# Fitting an antibody to mouse fetuin-A

Covering a charged side chain costs it water, and a binder must offer something in return. This site on the fetuin-A-type cystatin domain of mouse alpha-2-HS-glycoprotein poses that problem: one arginine sits in a proline-rich loop, and another on a sheet that mixes charged and hydrophobic residues.

Target: KLCPRCPLLTPFNDTNVVHTVNTALAAFNTQNNGTYFKLVEISRAQNVPLPVSTLVEFVIAATDCTAKEVTDPAKCNLLAEKQHGFCKANLMHNLGGEEVSVACKLF

Starting antibody Fv: VH: QVQLVQSGAEVKKPGASVKVSCKGSGYTFTDLDMHWVRQAPGQRLEWIGEINPKWGFTKYNQKFKGRVTLTVDISASTAYMELSSLRSEDTAVYYCARINYDGALDIWGQGTLVTVSS VL: DVVMTQSPLSLPVTPGEPASISCRSSQSLLYKDGYNLLNWYLQKPGQSPQLLIYGASNRASGVPDRFSGSGSGTDFTLKISRVEAEDVGVYYCMQSLKFPYTFGQGTKVEIK

This is the structural model for those sequences.
């Protein structure tokens, strides 16, 4: 039976999930003028059929880069005694575009 | 029994703000998004916005851009709608309504009359 | 915005007669697998709206079977096979497919 608004638990390697996490983390790093953060792991992922969206929870950790100065994220290394964050994000499709919302708590 | 109970009627002057509450009971509050709808006298129903109680994410009708804020208090199973910079045309009955998994607003609050007059 | 247009806007009826209300959307409300995000509500005098029909044709719990909905895409109809005194009020169609969600103008059903 069709359930238009039922959330569907989604594998972490799903294309929408990976895209959502990458988009959300980029948005967080843009908002965060300090330390550049990298993904540690995805902890929860759901696709919602209507409105078409992807909801994710993921863990981030501080690197030796600053968000303002980073040019090649692959060269940023995780810090030995690093600050972590827990993030929730929503990527919603509307009118042919994408709208991302992200909120992270840092520890 | 599923129920949405709203705060009482308000009378406000232009330029003020109003905050209407909506307490849900009889269901798991965080399972379903809460929507807000208003009806000015003699007018059609007008959608204001929605809030996801679990995640806190919101979506607003562009018509109310910058004047409406939706929030929740999960521990109290209560949603709030705040409308600022009130004008006489904001006089209306304001409803909360939850959306079900079939995409319908299936349970509505009793409505809160907000009157804005000089 | 998706524009929802109802007709008629006023519908006086004699008890026991059928009633039919049309709702047209400016964009298709078809989601997938034939499911249309079109809902019908009745607002009785002095009351909050109550859900009658969801998904264009599904009766909500407790709604009498004299109410039926039909249609797909952009054209939808609500029918009341035999109007009763308790059915008076304003009927609204609503789409819940695209933001912002929008309602029709309403059809006032009253006893003549």
């Amino acid at each position: 039976k069709l359930c238009p608004r039922c959330p569907l638990l989604t594998p972490f390697n799903d294309t929408n999930v990976v895209h959502t996490v990458n988009t959300a983390l980029a948005a967080f790093n843009t908002q965060n003028n300090g330390t550049y953060f990298k993904l540690v792991e995805i902890s929860r992922a759901q696709n919602v059929p209507l409105p078409v969206s992807t909801l994710v929870e993921f863990v981030i950790a501080a690197t030796d880069c600053t968000a303002k100065e980073v040019t090649d994220p692959a060269k940023c290394n995780l810090l030995a005694e690093k600050q972590h964050g827990f993030c929730k994000a929503n990527l919603m499709h509307n009118l042919g575009g994408e709208e991302v919302s992200v909120a992270c708590k840092l520890f | 029994q599923v129920q949405l109970v709203q705060s009482g009627a308000e009378v406000k002057k232009p330029g003020a703000s109003v905050k209407v509450s909506c307490k849900g009971s009889g269901y798991t509050f965080t399972d379903l998004d809460m929507h807000w709808v208003r009806q000015a006298p003699g007018q059609r129903l007008e959608w204001i916005g929605e809030i996801n109680p679990k995640w806190g994410f919101t979506k607003y009708n562009q018509k109310f851009k910058g004047r409406v804020t939706l929030t929740v208090d999960i521990s109290a199973s209560t949603a709030y709608m705040e409308l600022s910079s009130l004008r006489s045309e904001d006089t209306a009955v304001y409803y909360c309504a939850r959306i079900n998994y079939d995409g319908a607003l299936d349970i509505w609050g009793q409505g809160t009359l907000v009157t804005v007059s000089s | 915005d998706v524009v929802m247009t109802q007709s008629p806007l006023s519908l006086p009826v004699t008890p026991g007669e059928p009633a039919s209300i049309s709702c047209r959307s400016s964009q298709s409300l078809l989601y997938k697998d034939g499911y249309n995000l079109l809902n019908w509500y009745l607002q009785k005098p002095g009351q909050s709206p109550q859900l009658l029909i969801y998904g264009a044709s599904n009766r909500a719990s407790g709604v009498p079977d004299r109410f039926s909905g039909s249609g797909s895409g952009t054209d939808f109809t609500l029918k009341i096979s035999r109007v009763e005194a308790e059915d008076v009020g304003v009927y609204y169609c609503m789409q819940s497919l695209k933001f912002p969600y929008t309602f029709g103008q309403g059809t006032k059903v009253e006893i003549k």

Numbering runs sequentially along each chain. Antibody residues are marked heavy or light, and all others belong to the target. Every structure and outcome here is computed, so experiments might show something different. Each candidate is compared with the parent sequence, the best design so far.

## Candidate 1

With heavy Lys54Asp, light Ser96Asp and light Phe99Tyr, the modelled interface improves. Heavy position 54, in CDR-H2, trades a like charge near Arg44 for a salt bridge. In CDR-L3, light Ser96 only grazes Leu50, whereas aspartate forms a salt bridge and a backbone hydrogen bond with Arg5, which loses its pairing with heavy Asp33. Light Tyr99 preserves packing against Pro51 and Met92. Charge matching probably helps, though no mutation is isolated. All three carry forward.

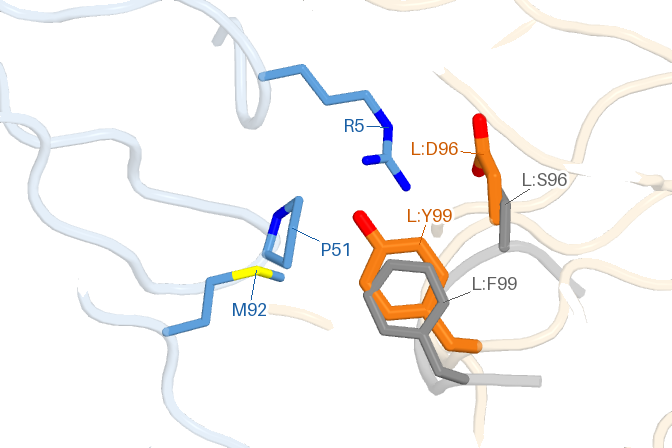
Light Phe99Tyr and Ser96Asp with Arg5, Pro51 and Met92, showing old side chains in gray, new in orange and the target in blue. Dashes in these pictures mark polar contacts in a single prediction; the text counts only contacts that most of the models share.

## Candidate 2

Light Leu37Ile outperforms the parent sequence in silico. This CDR-L1 residue keeps Leu50 but releases Pro4. Elsewhere, heavy Tyr101 gains contact with Cys3 and a main-chain hydrogen bond to Arg5, and light Lys32 meets Leu2. Branching nearer the backbone may let the target loop settle differently. The mutation is kept.

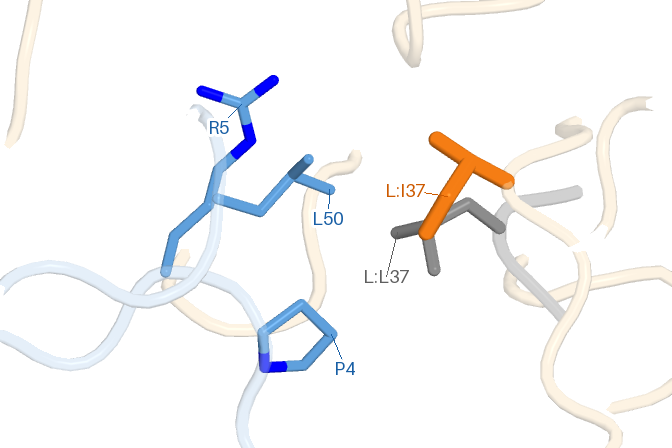
Light Leu37Ile with Pro4, Arg5 and Leu50.

## Candidate 3

Heavy Trp55Gln with light Asp96Ala, Lys98Met and Tyr101Lys is far less likely to bind, by the model. No reliable pose emerges. In the parent sequence, heavy Trp55 lies across Arg44, Gln46, Leu55, Val56 and Glu57, while light Asp96 and light Tyr101 hold Arg5. Disrupting both regions plausibly explains the loss, and the set is discarded.

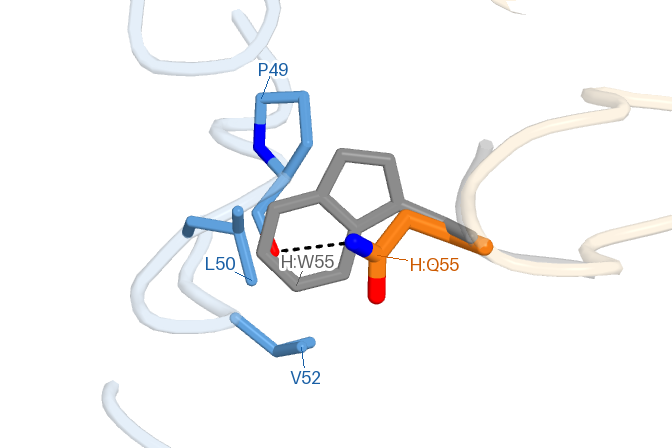
Heavy Trp55Gln with Pro49, Leu50 and Val52, the old binder overlaid on the new pose.

## Candidate 4

The modelled interface deteriorates sharply with heavy Trp55Gln, Phe57Leu and Ile99Asp. The antibody's placement becomes uncertain. CDR-H2 loses its rings over the sheet, including heavy Phe57 on Leu55, Lys88, Ala89, Asn90 and Ser101, and smaller side chains probably cannot cover that surface. In CDR-H3, an acid replaces the hydrocarbon lying against Arg5. The parent sequence stands.

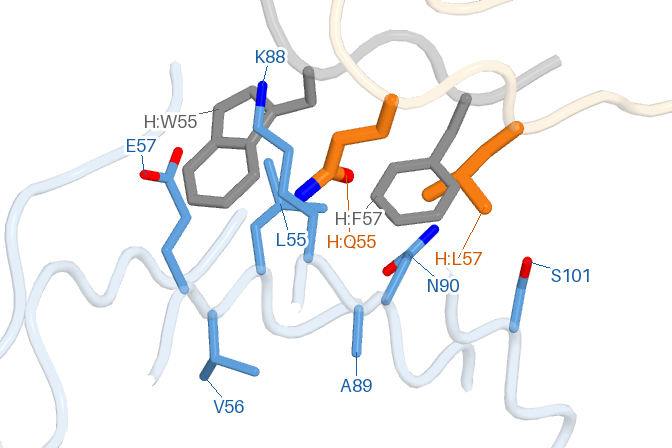
Heavy Trp55Gln and Phe57Leu with Leu55, Glu57, Lys88 and Asn90.

## Candidate 5

Heavy Tyr101Ile and Gly103Asp with light Tyr101Met underperform badly in silico. Heavy Asp103 gains a salt bridge to Arg5 and touches Pro4 and Leu50, while heavy Ile101 gives up Cys6 and Pro7. The hydrogen bonds from light positions 96 and 101 to Arg5 disappear. Extra charge seemingly cannot replace that arrangement, and nothing is kept.

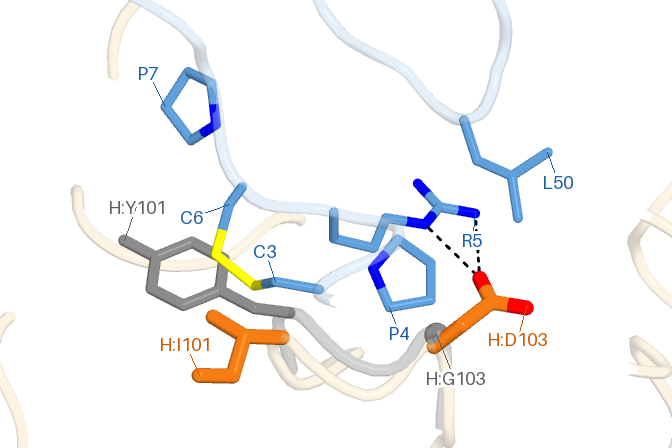
Heavy Tyr101Ile and Gly103Asp with Cys3 through Pro7 and Leu50.

## Candidate 6

Heavy Trp55Glu and Tyr101Trp with light Asp33Met make binding much less likely, by the model. Without a dependable pose, the new contacts are unknown. Light Asp33 only brushes Leu2, so a likelier cause is replacing the broad ring of heavy Trp55 with an acid near Glu57. The set is dropped.

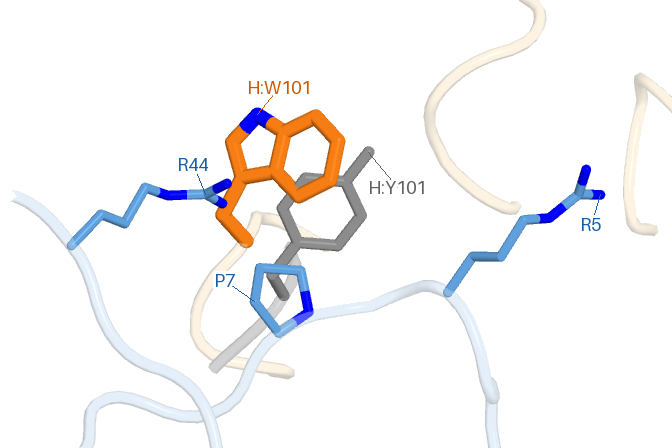
Heavy Tyr101Trp with Arg5, Pro7 and Arg44, the old binder overlaid on the new pose.

## Candidate 7

After heavy Ile99Glu with light Lys32Ile and Tyr99Ile, the modelled interface deteriorates greatly. Heavy Glu99 scarcely reaches Arg5, losing packing without gaining a salt bridge. Light Ile32 retains Leu2, but light Ile99 leaves Pro51 and Met92, and heavy Lys59 loses its salt bridge to the target's Glu99. These losses may add up, and the parent sequence stays.

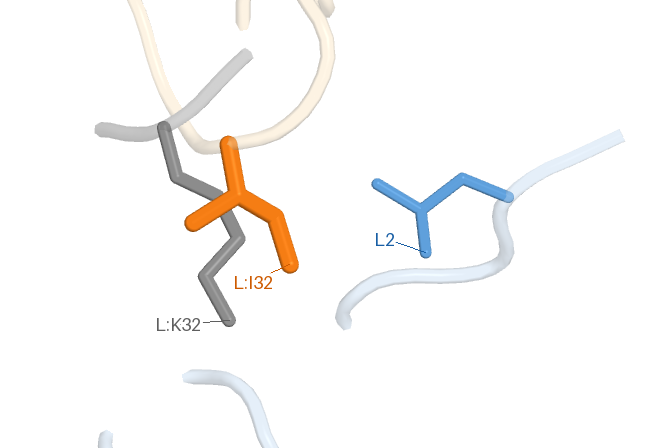
Light Lys32Ile beside Leu2.

## Candidate 8

Heavy Asp33Thr and Ile99Leu with light Leu97Ile and Lys98Gln outperform the parent sequence in silico. Heavy Leu99 still lies against Arg5, now joined by packing from heavy Tyr101, while light Ile97 eases away from Leu50. Heavy position 33 and light position 98 make no lasting contact before or after. These small changes do not clearly explain the gain. All four mutations carry forward.

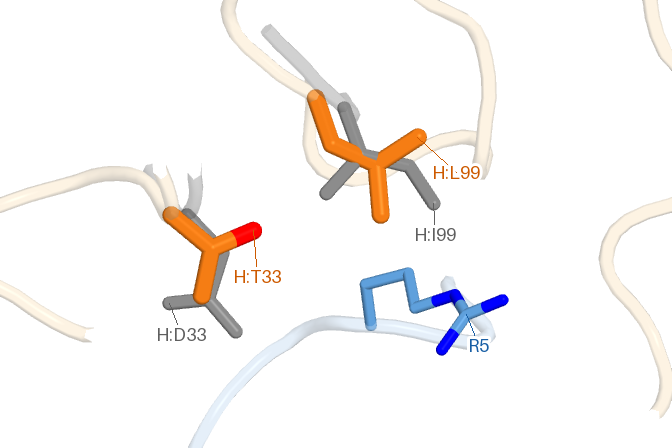
Heavy Ile99Leu and Asp33Thr with Arg5.

## Candidate 9

Heavy Phe57Gln and Tyr101Phe with light Asp33Leu leave the antibody far less likely to bind, by the model. Heavy Phe101 retains most of its loop contacts, and light position 33 remains peripheral. Heavy Gln57, however, touches only Asn90, which points to lost aromatic coverage of the sheet. None is adopted.

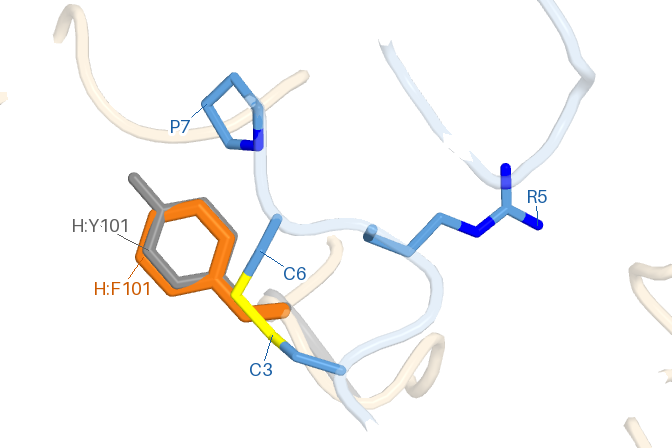
Heavy Tyr101Phe with Cys3, Arg5, Cys6 and Pro7.

## Candidate 10

Heavy Leu32Tyr and Tyr101Gly with light Asp96Ser and Tyr101Thr underperform by a wide margin in silico. Heavy position 32 stays off the interface, and heavy Gly101 sheds loop packing but keeps its main-chain hydrogen bond. Arg5 loses the salt bridge from light position 96 and the hydrogen bond from light position 101, probably leaving its charge poorly compensated. The set is rejected.

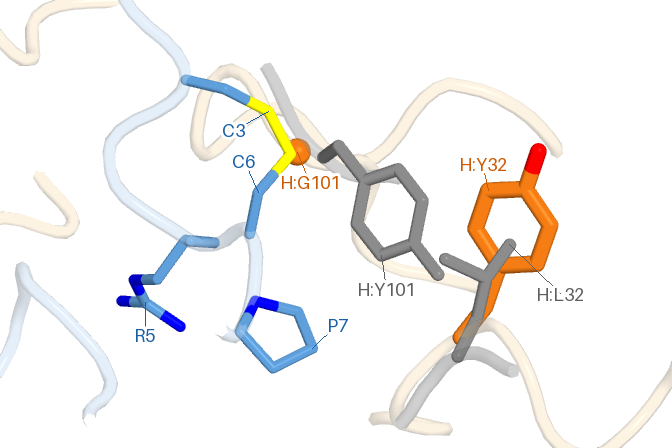
Heavy Tyr101Gly and Leu32Tyr with Cys3, Arg5, Cys6 and Pro7.

## Candidate 11

With heavy Phe57Lys, Leu99Arg and Asn100Glu, the modelled interface deteriorates severely. Heavy Lys57 retains only Asn90 and Ser101, heavy Arg99 brings a like charge to Arg5, and heavy Glu100 finds no partner. The pose shifts, and heavy Asp54 parts from Arg44. Repulsion and lost packing probably both contribute. The parent sequence is retained.

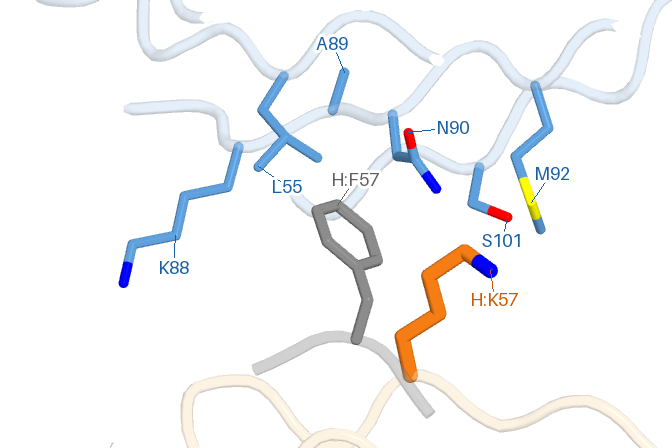
Heavy Phe57Lys with Leu55, Lys88, Asn90 and Ser101.

## Candidate 12

Heavy Asp54Lys with light Asp96Ser, Gln98Lys and Tyr99Phe, all returns to starting residues, is much less likely to bind, by the model. Heavy Lys54 again confronts Arg44, and light Ser96 hardly touches Arg5, although heavy Glu50 pairs with it. Light Phe99 still covers Pro51. This supports the charge explanation for candidate 1, and the reversions are dropped.

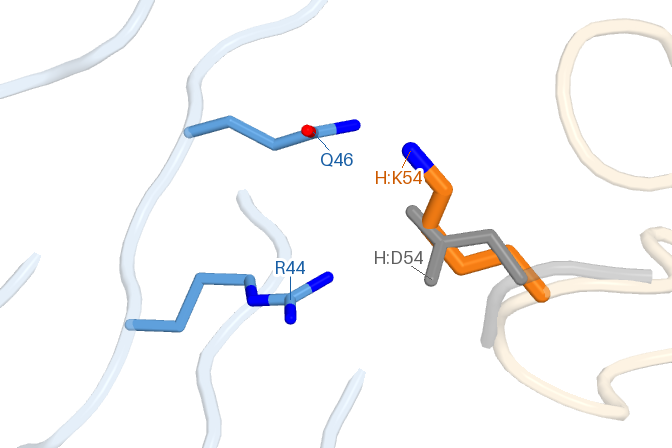
Heavy Asp54Lys with Arg44 and Gln46.

## Candidate 13

Heavy Trp55Phe and Tyr101Trp with light Tyr35Ile underperform in silico. Heavy Phe55 preserves most sheet packing but lacks the indole nitrogen and loses the hydrogen bond to Gln46. Heavy Trp101 touches only Cys6, losing its main-chain bond to Arg5, and light Ile35 leaves Pro4. Retaining a ring at heavy position 55 may limit the damage, but the set is not kept.

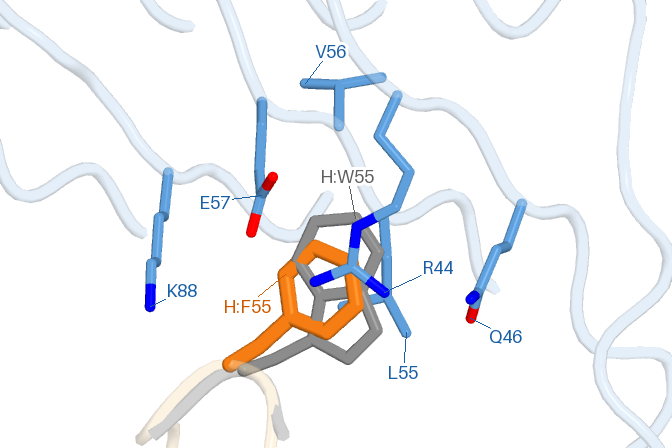
Heavy Trp55Phe with Arg44, Gln46, Leu55 and Lys88.

## Candidate 14

The modelled interface deteriorates with heavy Asp54Glu and Tyr101Gly plus light Lys32Arg and Asp96Ser. Heavy Glu54 still pairs with Arg44, and light Arg32 still meets Leu2. Heavy Gly101 loses loop packing, heavy Trp55 its hydrogen bond to Gln46, and light Ser96 the salt bridge to Arg5. The decline is milder than in candidate 10, perhaps because light Tyr101 remains. Nothing carries forward.

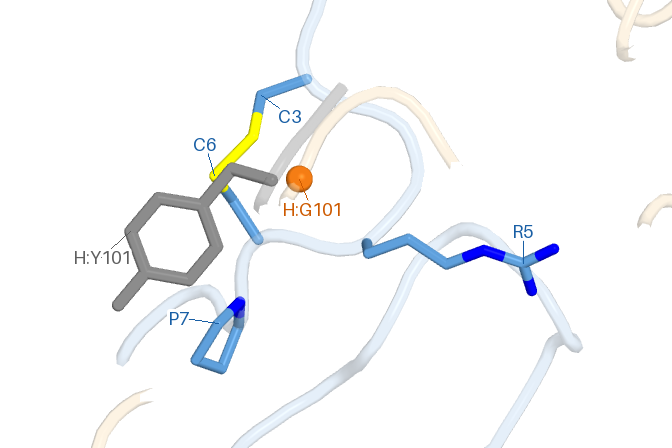
Heavy Tyr101Gly with Cys3, Arg5, Cys6 and Pro7.

## Candidate 15

Heavy Tyr101Gly alone roughly matches the parent sequence in silico. Packing against Cys3, Arg5, Cys6 and Pro7 disappears, but the main-chain hydrogen bond to Arg5 survives. The ring thus appears dispensable, suggesting that the accompanying mutations, alone or in combination, drive the declines in candidates 10 and 14. The parent sequence is unchanged.

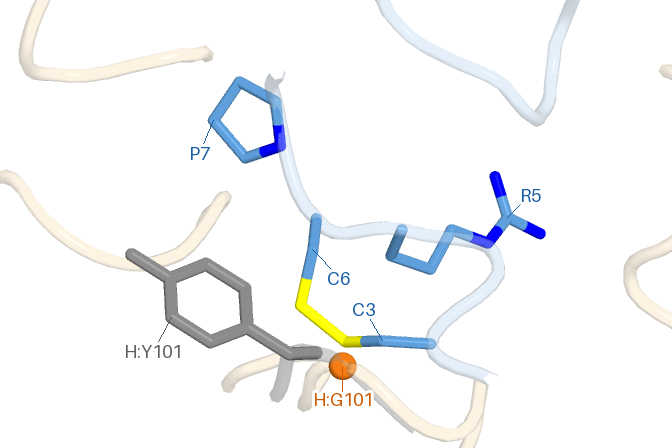
Heavy Tyr101Gly beside Cys3, Arg5, Cys6 and Pro7.

## What the target asks of a binder

Candidate 8 is the best overall and far outperforms the starting antibody in silico. It carries heavy Asp33Thr, Lys54Asp and Ile99Leu, with light Leu37Ile, Ser96Asp, Leu97Ile, Lys98Gln and Phe99Tyr.

Final sequence: VH: QVQLVQSGAEVKKPGASVKVSCKGSGYTFTDLTMHWVRQAPGQRLEWIGEINPDWGFTKYNQKFKGRVTLTVDISASTAYMELSSLRSEDTAVYYCARLNYDGALDIWGQGTLVTVSS VL: DVVMTQSPLSLPVTPGEPASISCRSSQSLLYKDGYNILNWYLQKPGQSPQLLIYGASNRASGVPDRFSGSGSGTDFTLKISRVEAEDVGVYYCMQDIQYPYTFGQGTKVEIK

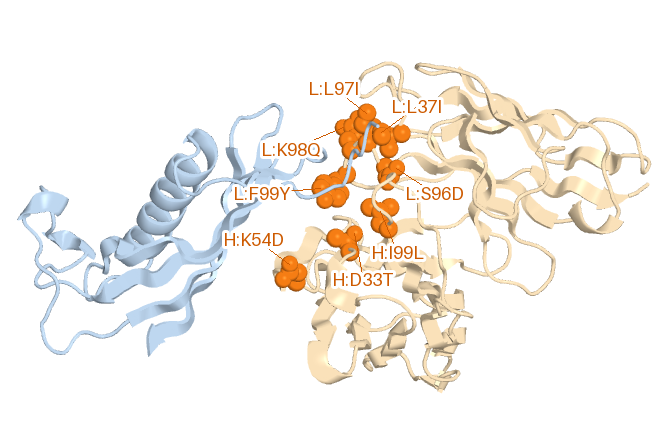
The final complex, with the target pale blue, the binder pale orange and side chains that differ from the start as orange spheres.

On the sheet, the predictions favor an acid at heavy position 54 facing Arg44, with heavy Trp55 and heavy Phe57 providing broad aromatic cover. Around Arg5, they favor light Asp96 for charge, light Tyr101 for hydrogen bonding and an aliphatic side chain at heavy position 99. Heavy position 101 seems to contribute through its backbone. Light Ile37 and a ring at light position 99 suit the hydrophobic Leu50 and Pro51.

Most of these preferences are inferred from grouped mutations. Within that limit, the predictions argue against placing positive charge beside either arginine, removing the CDR-H2 rings, or adding acids near Arg5 at the expense of its existing packing and hydrogen bonds.